# Shaping a nanobody against a DUF2087 protein

The target, a DUF2087 domain-containing protein from Alphaproteobacteria: MLGMQDKTIDNALLALRKQIIRAGGKGLNHVEVLLRQRGVDMPRVMPPKRQDAAKRGHMRLLVLEALIDGPKPLTGIAEYVSARRPEIDYSVAYTRCGQCLAKLRNAGRVRREGRMWRNRR

The starting binder, a 118-residue nanobody: QVQLVESGGGLVRPGGSLRLSCAASGSISKFGVTGWYRQAPGKQRELVARIFKSGNKVYADSVKGRFTISRDNAKNAVYLQMNSLKPEDTAVYYCNAFTPGGPPRDYWGQGTQVTVSS

Here is the predicted structure of the unmutated complex.
Amino acid sequence: MLGMQDKTIDNALLALRKQIIRAGGKGLNHVEVLLRQRGVDMPRVMPPKRQDAAKRGHMRLLVLEALIDGPKPLTGIAEYVSARRPEIDYSVAYTRCGQCLAKLRNAGRVRREGRMWRNRR
Amino acid sequence: QVQLVESGGGLVRPGGSLRLSCAASGSISKFGVTGWYRQAPGKQRELVARIFKSGNKVYADSVKGRFTISRDNAKNAVYLQMNSLKPEDTAVYYCNAFTPGGPPRDYWGQGTQVTVSS
Repeated sequence: MLGMQDKTIDNALLALRKQIIRAGGKGLNHVEVLLRQRGVDMPRVMPPKRQDAAKRGHMRLLVLEALIDGPKPLTGIAEYVSARRPEIDYSVAYTRCGQCLAKLRNAGRVRREGRMWRNRR
Repeated sequence: QVQLVESGGGLVRPGGSLRLSCAASGSISKFGVTGWYRQAPGKQRELVARIFKSGNKVYADSVKGRFTISRDNAKNAVYLQMNSLKPEDTAVYYCNAFTPGGPPRDYWGQGTQVTVSS
């Protein structure tokens, strides 16, 4: 009885850990404490690869989300993104947002009008 | 050219409060974002709080509800009110500011020590 529950519990905790790591949610520390107490090996969770960004990179998604309510300059987009990714220095977020916008423009997903960026549709 | 100077650090008992100040040598009106970072011995530097020119604020989860960042453009200063201090808040606290215009520039202060100890 307990042995079967233990496997189910451990697998559920590992799945939750993976979800939190990939989504950037809260509670990772608590889940990892529980796994350590239970003696469960915690594999490295790989971040989405660039090719997994066909599922949408987190940076790309945040940049597009920033533009849902209207055009913004790069500083406004970086503010939106950095509020949701506080672990990244703002100067790095600013640079990455600029790079992401350039790629999105080349892909036809956004356009630039003066200093403002907007969704294409 | 802007210089940032932190002050207000010191030794305090757990549960105590401190107010950090960051004075800028020039106008802070051009900073798109200002903030506080901290680094404990043997650990990586981590964000504590940001305040944007827009007035929006961002806090690390570990300090939400205990720390408050504010910005006073007239005094060219950024403040961090730290309440309910814990031993794990012990670190050197750095003021940071970023200008997005012209060439983007990142400015850092020299740091001020905060020690929370019984």

The site combines helical target residues T75, E79, A83, Y90, S91 and Y94 with a loop carrying P86, I88 and D89. The nanobody's CDR2 lies against E79 and A83, its CDR3 meets S91 and Y94, and all three CDRs touch Y90. Its framework reaches the loop, where binder R45 forms a salt bridge with target D89.

The structures here are computed, so every effect on binding is a prediction and not a measurement. Residues are numbered sequentially along each chain, without an antibody numbering scheme. All changes are to the binder, and each candidate is compared with the working design, the best one up to that point.

## CDR2 and its neighbors around target E79 and Y90

What does K57->T do in CDR2?

Predicted affinity is about the same, and the starting sequence remains the working design. Neither lysine nor threonine holds a steady contact with the target, which may explain why the positive charge is dispensable. Elsewhere, a hydrogen bond from the backbone of binder P100 to target Y94 disappears at no evident cost.

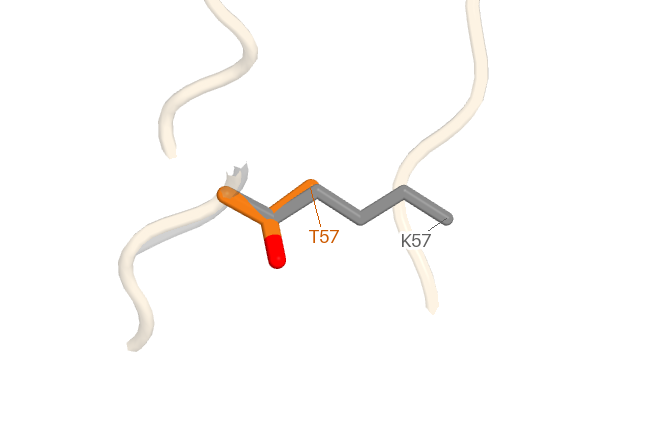
K57->T, with no target residue near enough to draw; close-ups show the old side chain in gray, the new in orange and target residues in blue. The close-ups each come from a single predicted structure, whose polar contacts are dashed; the text follows the consensus of the predictions, so the two can differ.

How does the binder respond to V33->Y + F52->L?

The pair is predicted to impair binding severely and is dropped. In the working design, V33 in CDR1 and F52 in CDR2 both rest against target Y90, and F52 also covers target E79. The candidate has no reliable modeled placement. A tyrosine might crowd Y90, or leucine might replace the flat ring poorly, but the two effects cannot be separated.

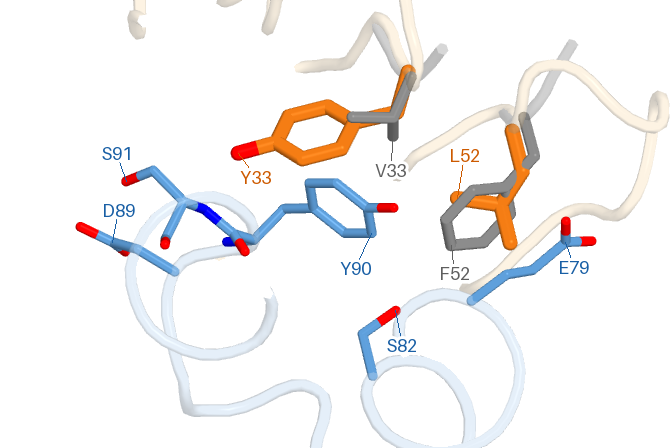
V33->Y + F52->L beside target E79, S82, D89, Y90 and S91.

What comes of R50->T + P104->A?

Predicted affinity is lower, so neither change stays. Binder R50 in CDR2 hydrogen-bonds to the backbone of target P86 and I88 and lies against Y90, while P104 in CDR3 leans on target Y94. Both replacements are smaller and could leave those contacts unmade, though the candidate's position is too uncertain to show it.

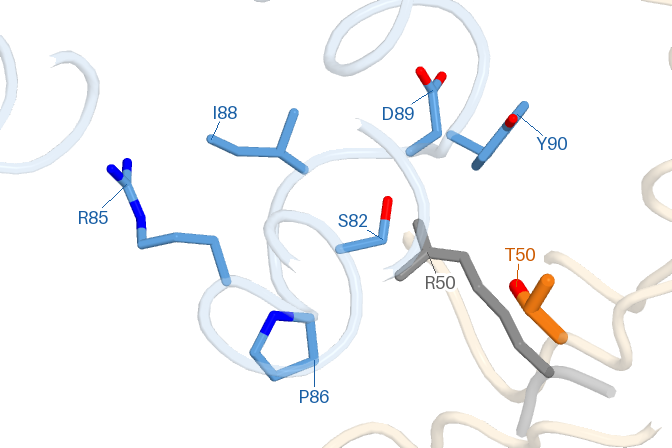
The R50->T change near target S82, P86, I88 and Y90.

What happens with F52->S alone?

This change is expected to reduce affinity and is set aside. Serine offers a small polar group where phenylalanine spreads across target E79 and Y90. No dependable pose emerges, but a loss of nonpolar surface is a reasonable inference.

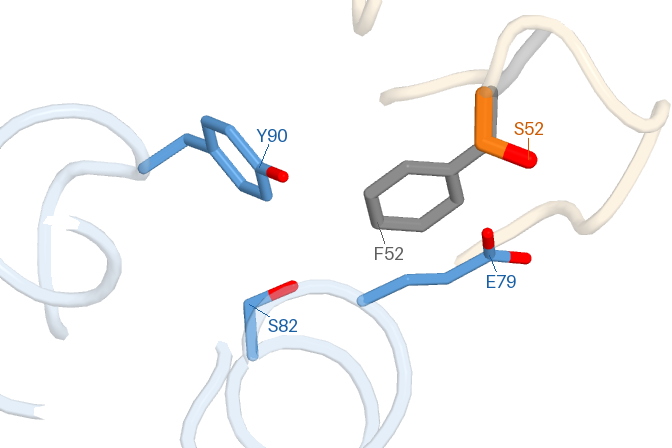
F52->S facing target E79, S82 and Y90.

How does F52->R + S54->N fare?

Predicted affinity is far lower, and the working design stands. Binder F52 lies over target E79, and S54 hydrogen-bonds to it. Arginine could in principle pair with that glutamate, and asparagine can donate a hydrogen bond, yet the model finds no convincing arrangement. Complementary chemistry on paper does not ensure that the side chains fit.

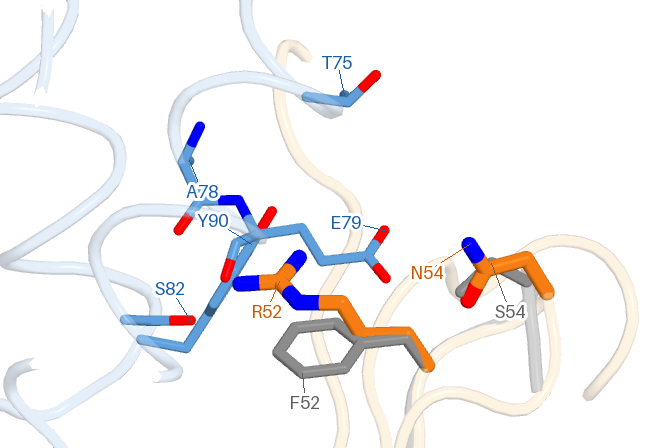
F52->R + S54->N with target T75, E79, S82 and Y90.

What is the effect of F52->V + D106->E?

Together they are predicted to be harmless, but with no clear gain they are not adopted. Valine keeps the contact with target E79 and gives up Y90. In CDR3, the longer glutamate preserves the hydrogen bond to target S91. Binder Q44 gains a contact with target R50, and the P100 backbone bond to target Y94 is lost. A ring at position 52 is therefore not essential in this combination, although the other differences may be compensating.

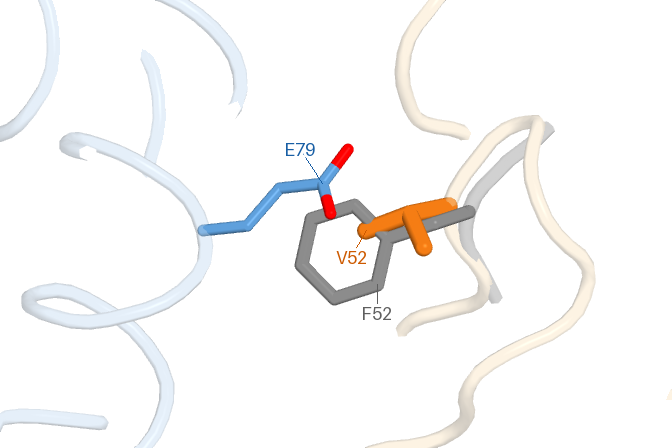
The F52->V change next to target E79.

## Binder position 50 and the target loop

What does R50->T do by itself?

It is predicted to be harmful and is discarded. Threonine is probably too short to reach the backbone of target P86 and I88 or to lie along Y90 as arginine does, though no trustworthy pose confirms this. Since this change is costly alone, the earlier pair gives no clear verdict on P104->A.

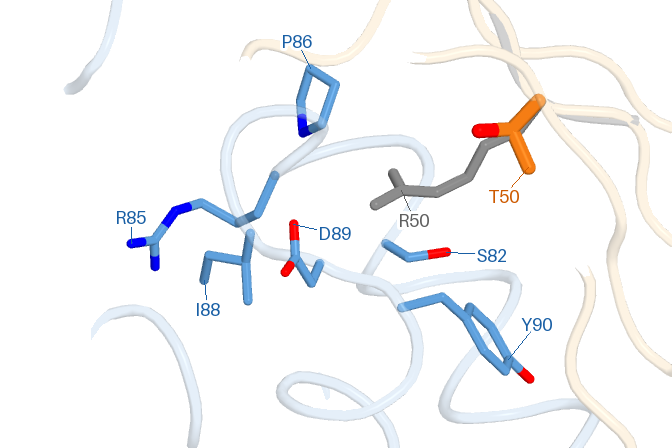
R50->T near target S82, P86, I88, D89 and Y90.

Where does R50->K + S54->Q lead?

Predicted affinity falls, and the candidate is left behind without a settled pose. Lysine keeps the charge but lacks arginine's flat, branched tip, which can donate hydrogen bonds to the backbone of both target P86 and I88. Glutamine lengthens the side chain that bonds to target E79. Either could be responsible.

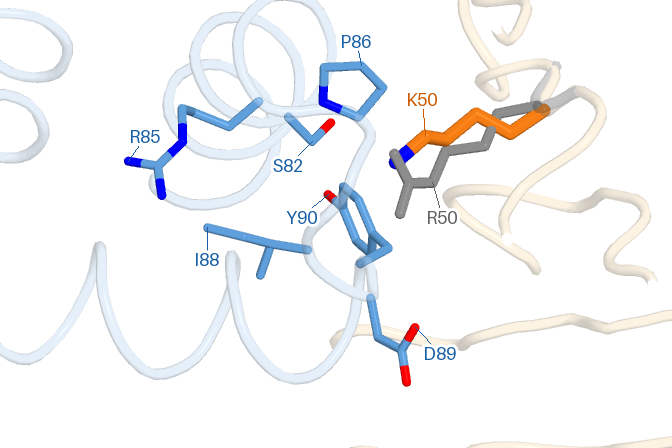
The R50->K change beside target S82, P86, I88 and Y90.

And R50->Y + F52->I?

This pair is expected to reduce affinity sharply, so it is not kept. It replaces two of the side chains touching target Y90, putting a rigid ring in place of the arginine that reaches the loop and a branched chain in place of the ring over E79. The modeled placement is unreliable, leaving the share of each change unknown.

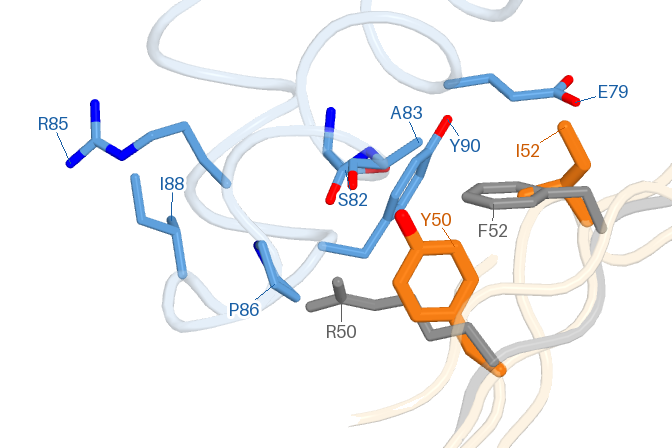
R50->Y + F52->I among target E79, S82, P86, I88 and Y90.

## The faces over target S82, Y90 and Y94

What follows from V33->A + F98->H?

Predicted affinity is higher, and this becomes the working design. Alanine still touches target Y90, and histidine in CDR3 retains phenylalanine's contacts with target Y90, S91 and Y94. The pose shifts, however. Framework Y37 gains a hydrogen bond to target D89, binder R50 gains one to target S82, and F52 now touches S82 as well. The bonds from binder R50 to the target I88 backbone and from P100 to target Y94 are lost. Smaller side chains may let the nanobody settle differently around Y90, but this candidate cannot apportion the credit.

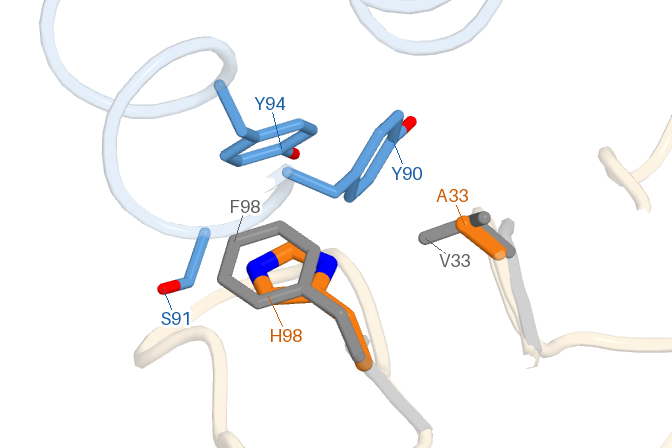
V33->A + F98->H against target Y90, S91 and Y94.

How does the interface take R50->M + V58->I?

The pair is predicted to improve binding, and both changes are carried forward. Methionine gives up arginine's hydrogen bond to target S82 and only grazes Y90. Isoleucine, one carbon larger than valine, extends its CDR2 contact from target A83 to S82. As the pose shifts again, binder Y37 trades its hydrogen bond to target D89 for one to the Y90 backbone while resting against D89, and F52 loses a contact with A83.

Wider nonpolar packing and a repositioned Y37 may outweigh the lost bond. Arginine is evidently replaceable in this setting, though methionine itself may not be the source of the gain.

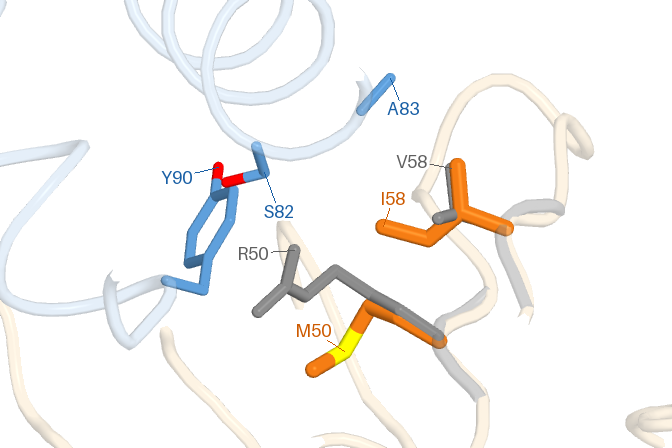
R50->M + V58->I with target S82, A83 and Y90.

What about N56->Y + P104->Y?

Predicted affinity is much lower, and both are rejected. Binder N56 in CDR2 hydrogen-bonds to target E79, and the compact P104 sits against target Y94. Two large rings might disrupt these fits, and removing proline could loosen CDR3. Without a credible pose, these remain possibilities.

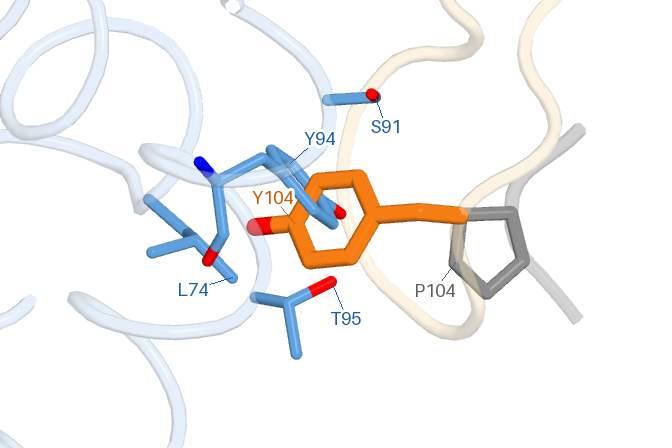
The P104->Y change near target L74, S91, Y94 and T95.

What does the reversion H98->F show?

It is predicted to impair binding, so histidine stays. Both rings touch target Y90, S91 and Y94, and phenylalanine even restores the P100 backbone bond to target Y94. The contacts thus do not explain the loss. Histidine's smaller, more polar ring may better suit a patch bearing several hydroxyl groups. Made alone, this change shows that the predictions prefer histidine in the current design.

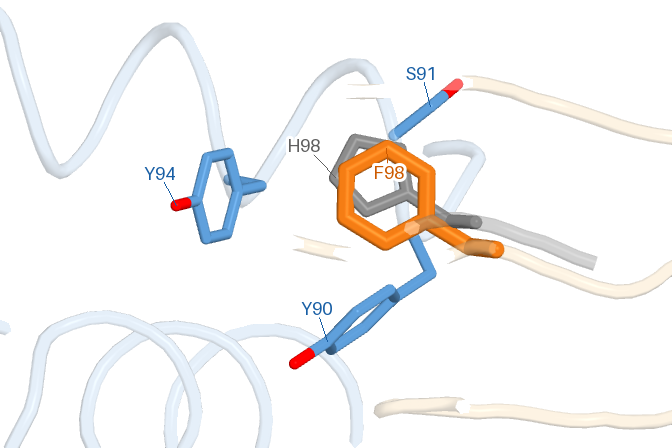
H98->F against target Y90, S91 and Y94.

## CDR2 and CDR1 along the target E79 helix

What results from F52->I + P104->L?

The combination is predicted to be very harmful and is not retained. Binder F52 now spans target E79, S82 and Y90, while P104 meets target Y94. Both replacements remain nonpolar, yet the candidate cannot be placed with confidence. Shape or loop stiffness may matter more than hydrophobicity at one or both positions.

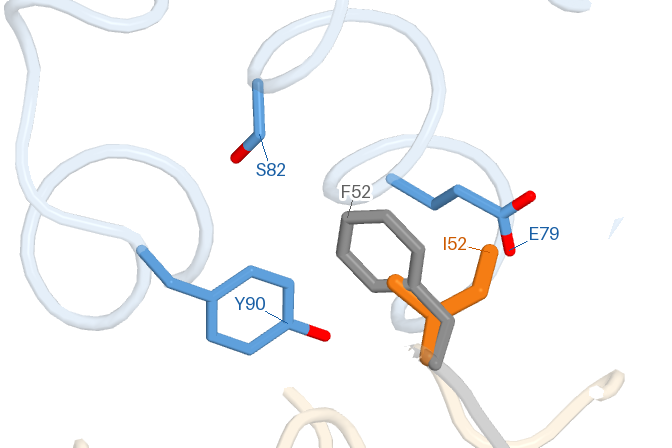
The F52->I change facing target E79, S82 and Y90.

What does a different ring, F52->W, do?

Predicted affinity drops steeply, and phenylalanine remains. Tryptophan touches target S82, D89 and Y90 and hydrogen-bonds to the backbone of P86 and I88, but it does so in a different pose and no longer covers E79. The larger ring probably does not fit the earlier arrangement, and its new contacts do not make up for that.

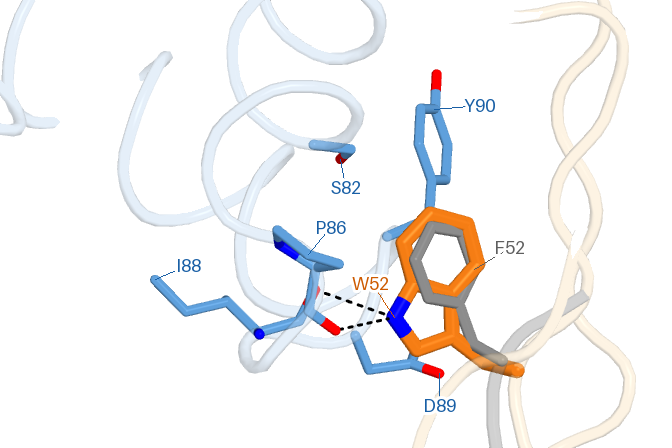
F52->W with target S82, P86, I88, D89 and Y90.

How does G32->A + F52->N turn out?

It is expected to reduce affinity greatly and goes no further. Binder G32 in CDR1 only brushes target T75 and Y90, so alanine adds a methyl group close to the target surface. Asparagine makes the contact over target E79, S82 and Y90 polar, as serine did earlier. That may be the problem, but there is no firm pose and the alanine could also contribute.

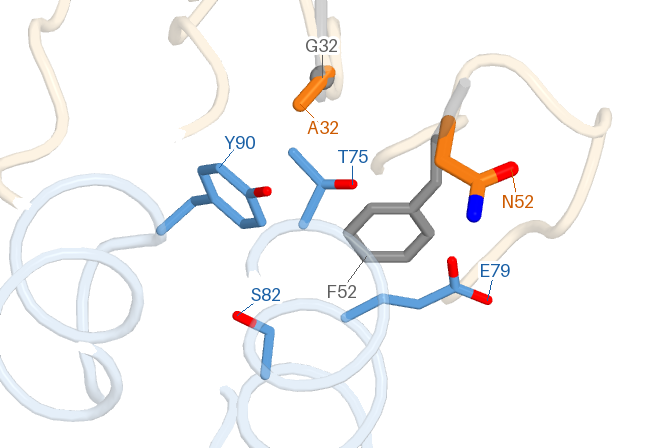
G32->A + F52->N beside target T75, E79, S82 and Y90.

What happens with G32->R + S54->G?

Predicted affinity is far lower, leaving the working design unchanged. Arginine introduces a long, charged chain where glycine skims target T75 and Y90. Glycine at position 54 removes the hydroxyl that can hydrogen-bond to target E79. Crowding and the missing bond are both plausible causes, and the model offers no secure placement to distinguish them.

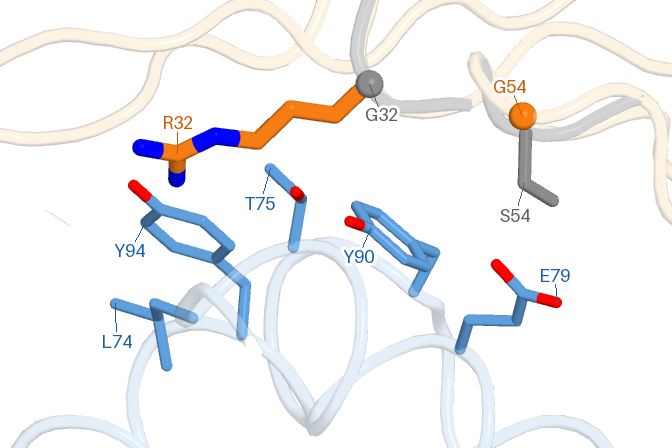
G32->R + S54->G near target T75, E79, Y90 and Y94.

What does K53->S do in CDR2?

It is expected to enhance affinity and joins the working design. Neither residue makes a lasting contact with the target. The pose shifts and binder F52 loses its contact with target S82, which does not account for the gain. An indirect effect on CDR2 shape or on the binder's charge is possible.

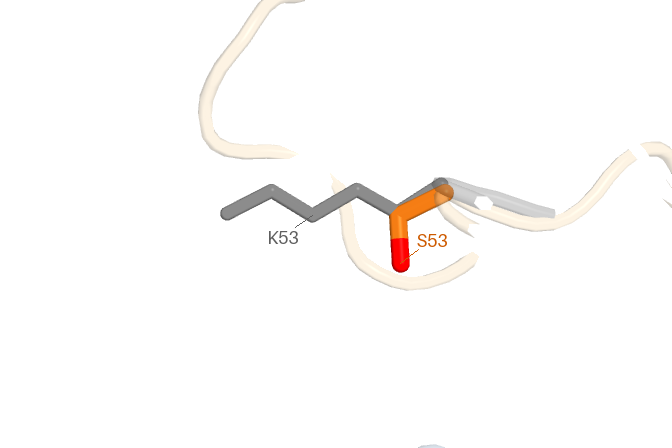
K53->S, with no target residue close enough to be drawn.

## What the target wants from a binder

The best design overall carries V33->A + R50->M + K53->S + V58->I + F98->H, and its predicted affinity is far higher than that of the starting nanobody.

Its sequence: QVQLVESGGGLVRPGGSLRLSCAASGSISKFGATGWYRQAPGKQRELVAMIFSSGNKIYADSVKGRFTISRDNAKNAVYLQMNSLKPEDTAVYYCNAHTPGGPPRDYWGQGTQVTVSS

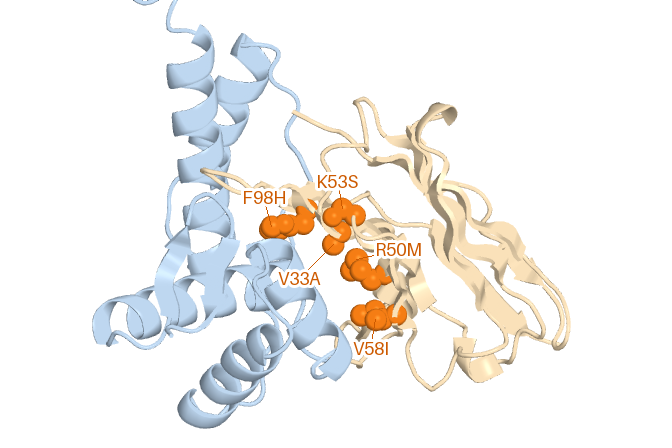
The whole final complex, with the target in pale blue, the binder in pale orange and the side chains that differ from the start as orange spheres.

The confidently modeled interface centers on target Y90, flanked by binder A33, F52 and H98. The predictions favor a moderately sized nonpolar side chain at 52, with phenylalanine the best supported and valine tolerated alongside D106->E. They prefer histidine to phenylalanine at 98, which also meets target S91 and Y94. The small A33 is supported only as part of a pair.

Around that center, the favored design keeps short hydrogen-bond donors, S54 and N56, at target E79. Nonpolar I58 covers target S82 and A83, prolines 100 and 104 rest on target Y94, and acidic D106 bonds to target S91. Serine is preferred to lysine at 53 despite making no steady contact, and M50 is favored in company with I58.

The framework contributes too, although no candidate changes it. Binder R45 pairs with target D89, Y37 bonds to the target Y90 backbone, and L47 lies on target P86. Binder Q44, R45, Y94, W108 and Q110 together cover a target loop containing R44, M46, K49 and R50.

The predictions argue against tryptophan or serine at 52 and, in the starting design, threonine at 50. Bulky residues at 32, 33, 56 and 104, and replacements of S54, appear only in pairs predicted to impair binding, so they call for caution without being individually ruled out. Overall, the predictions favor compact side chains that fit around target Y90 while keeping CDR2 in contact with E79.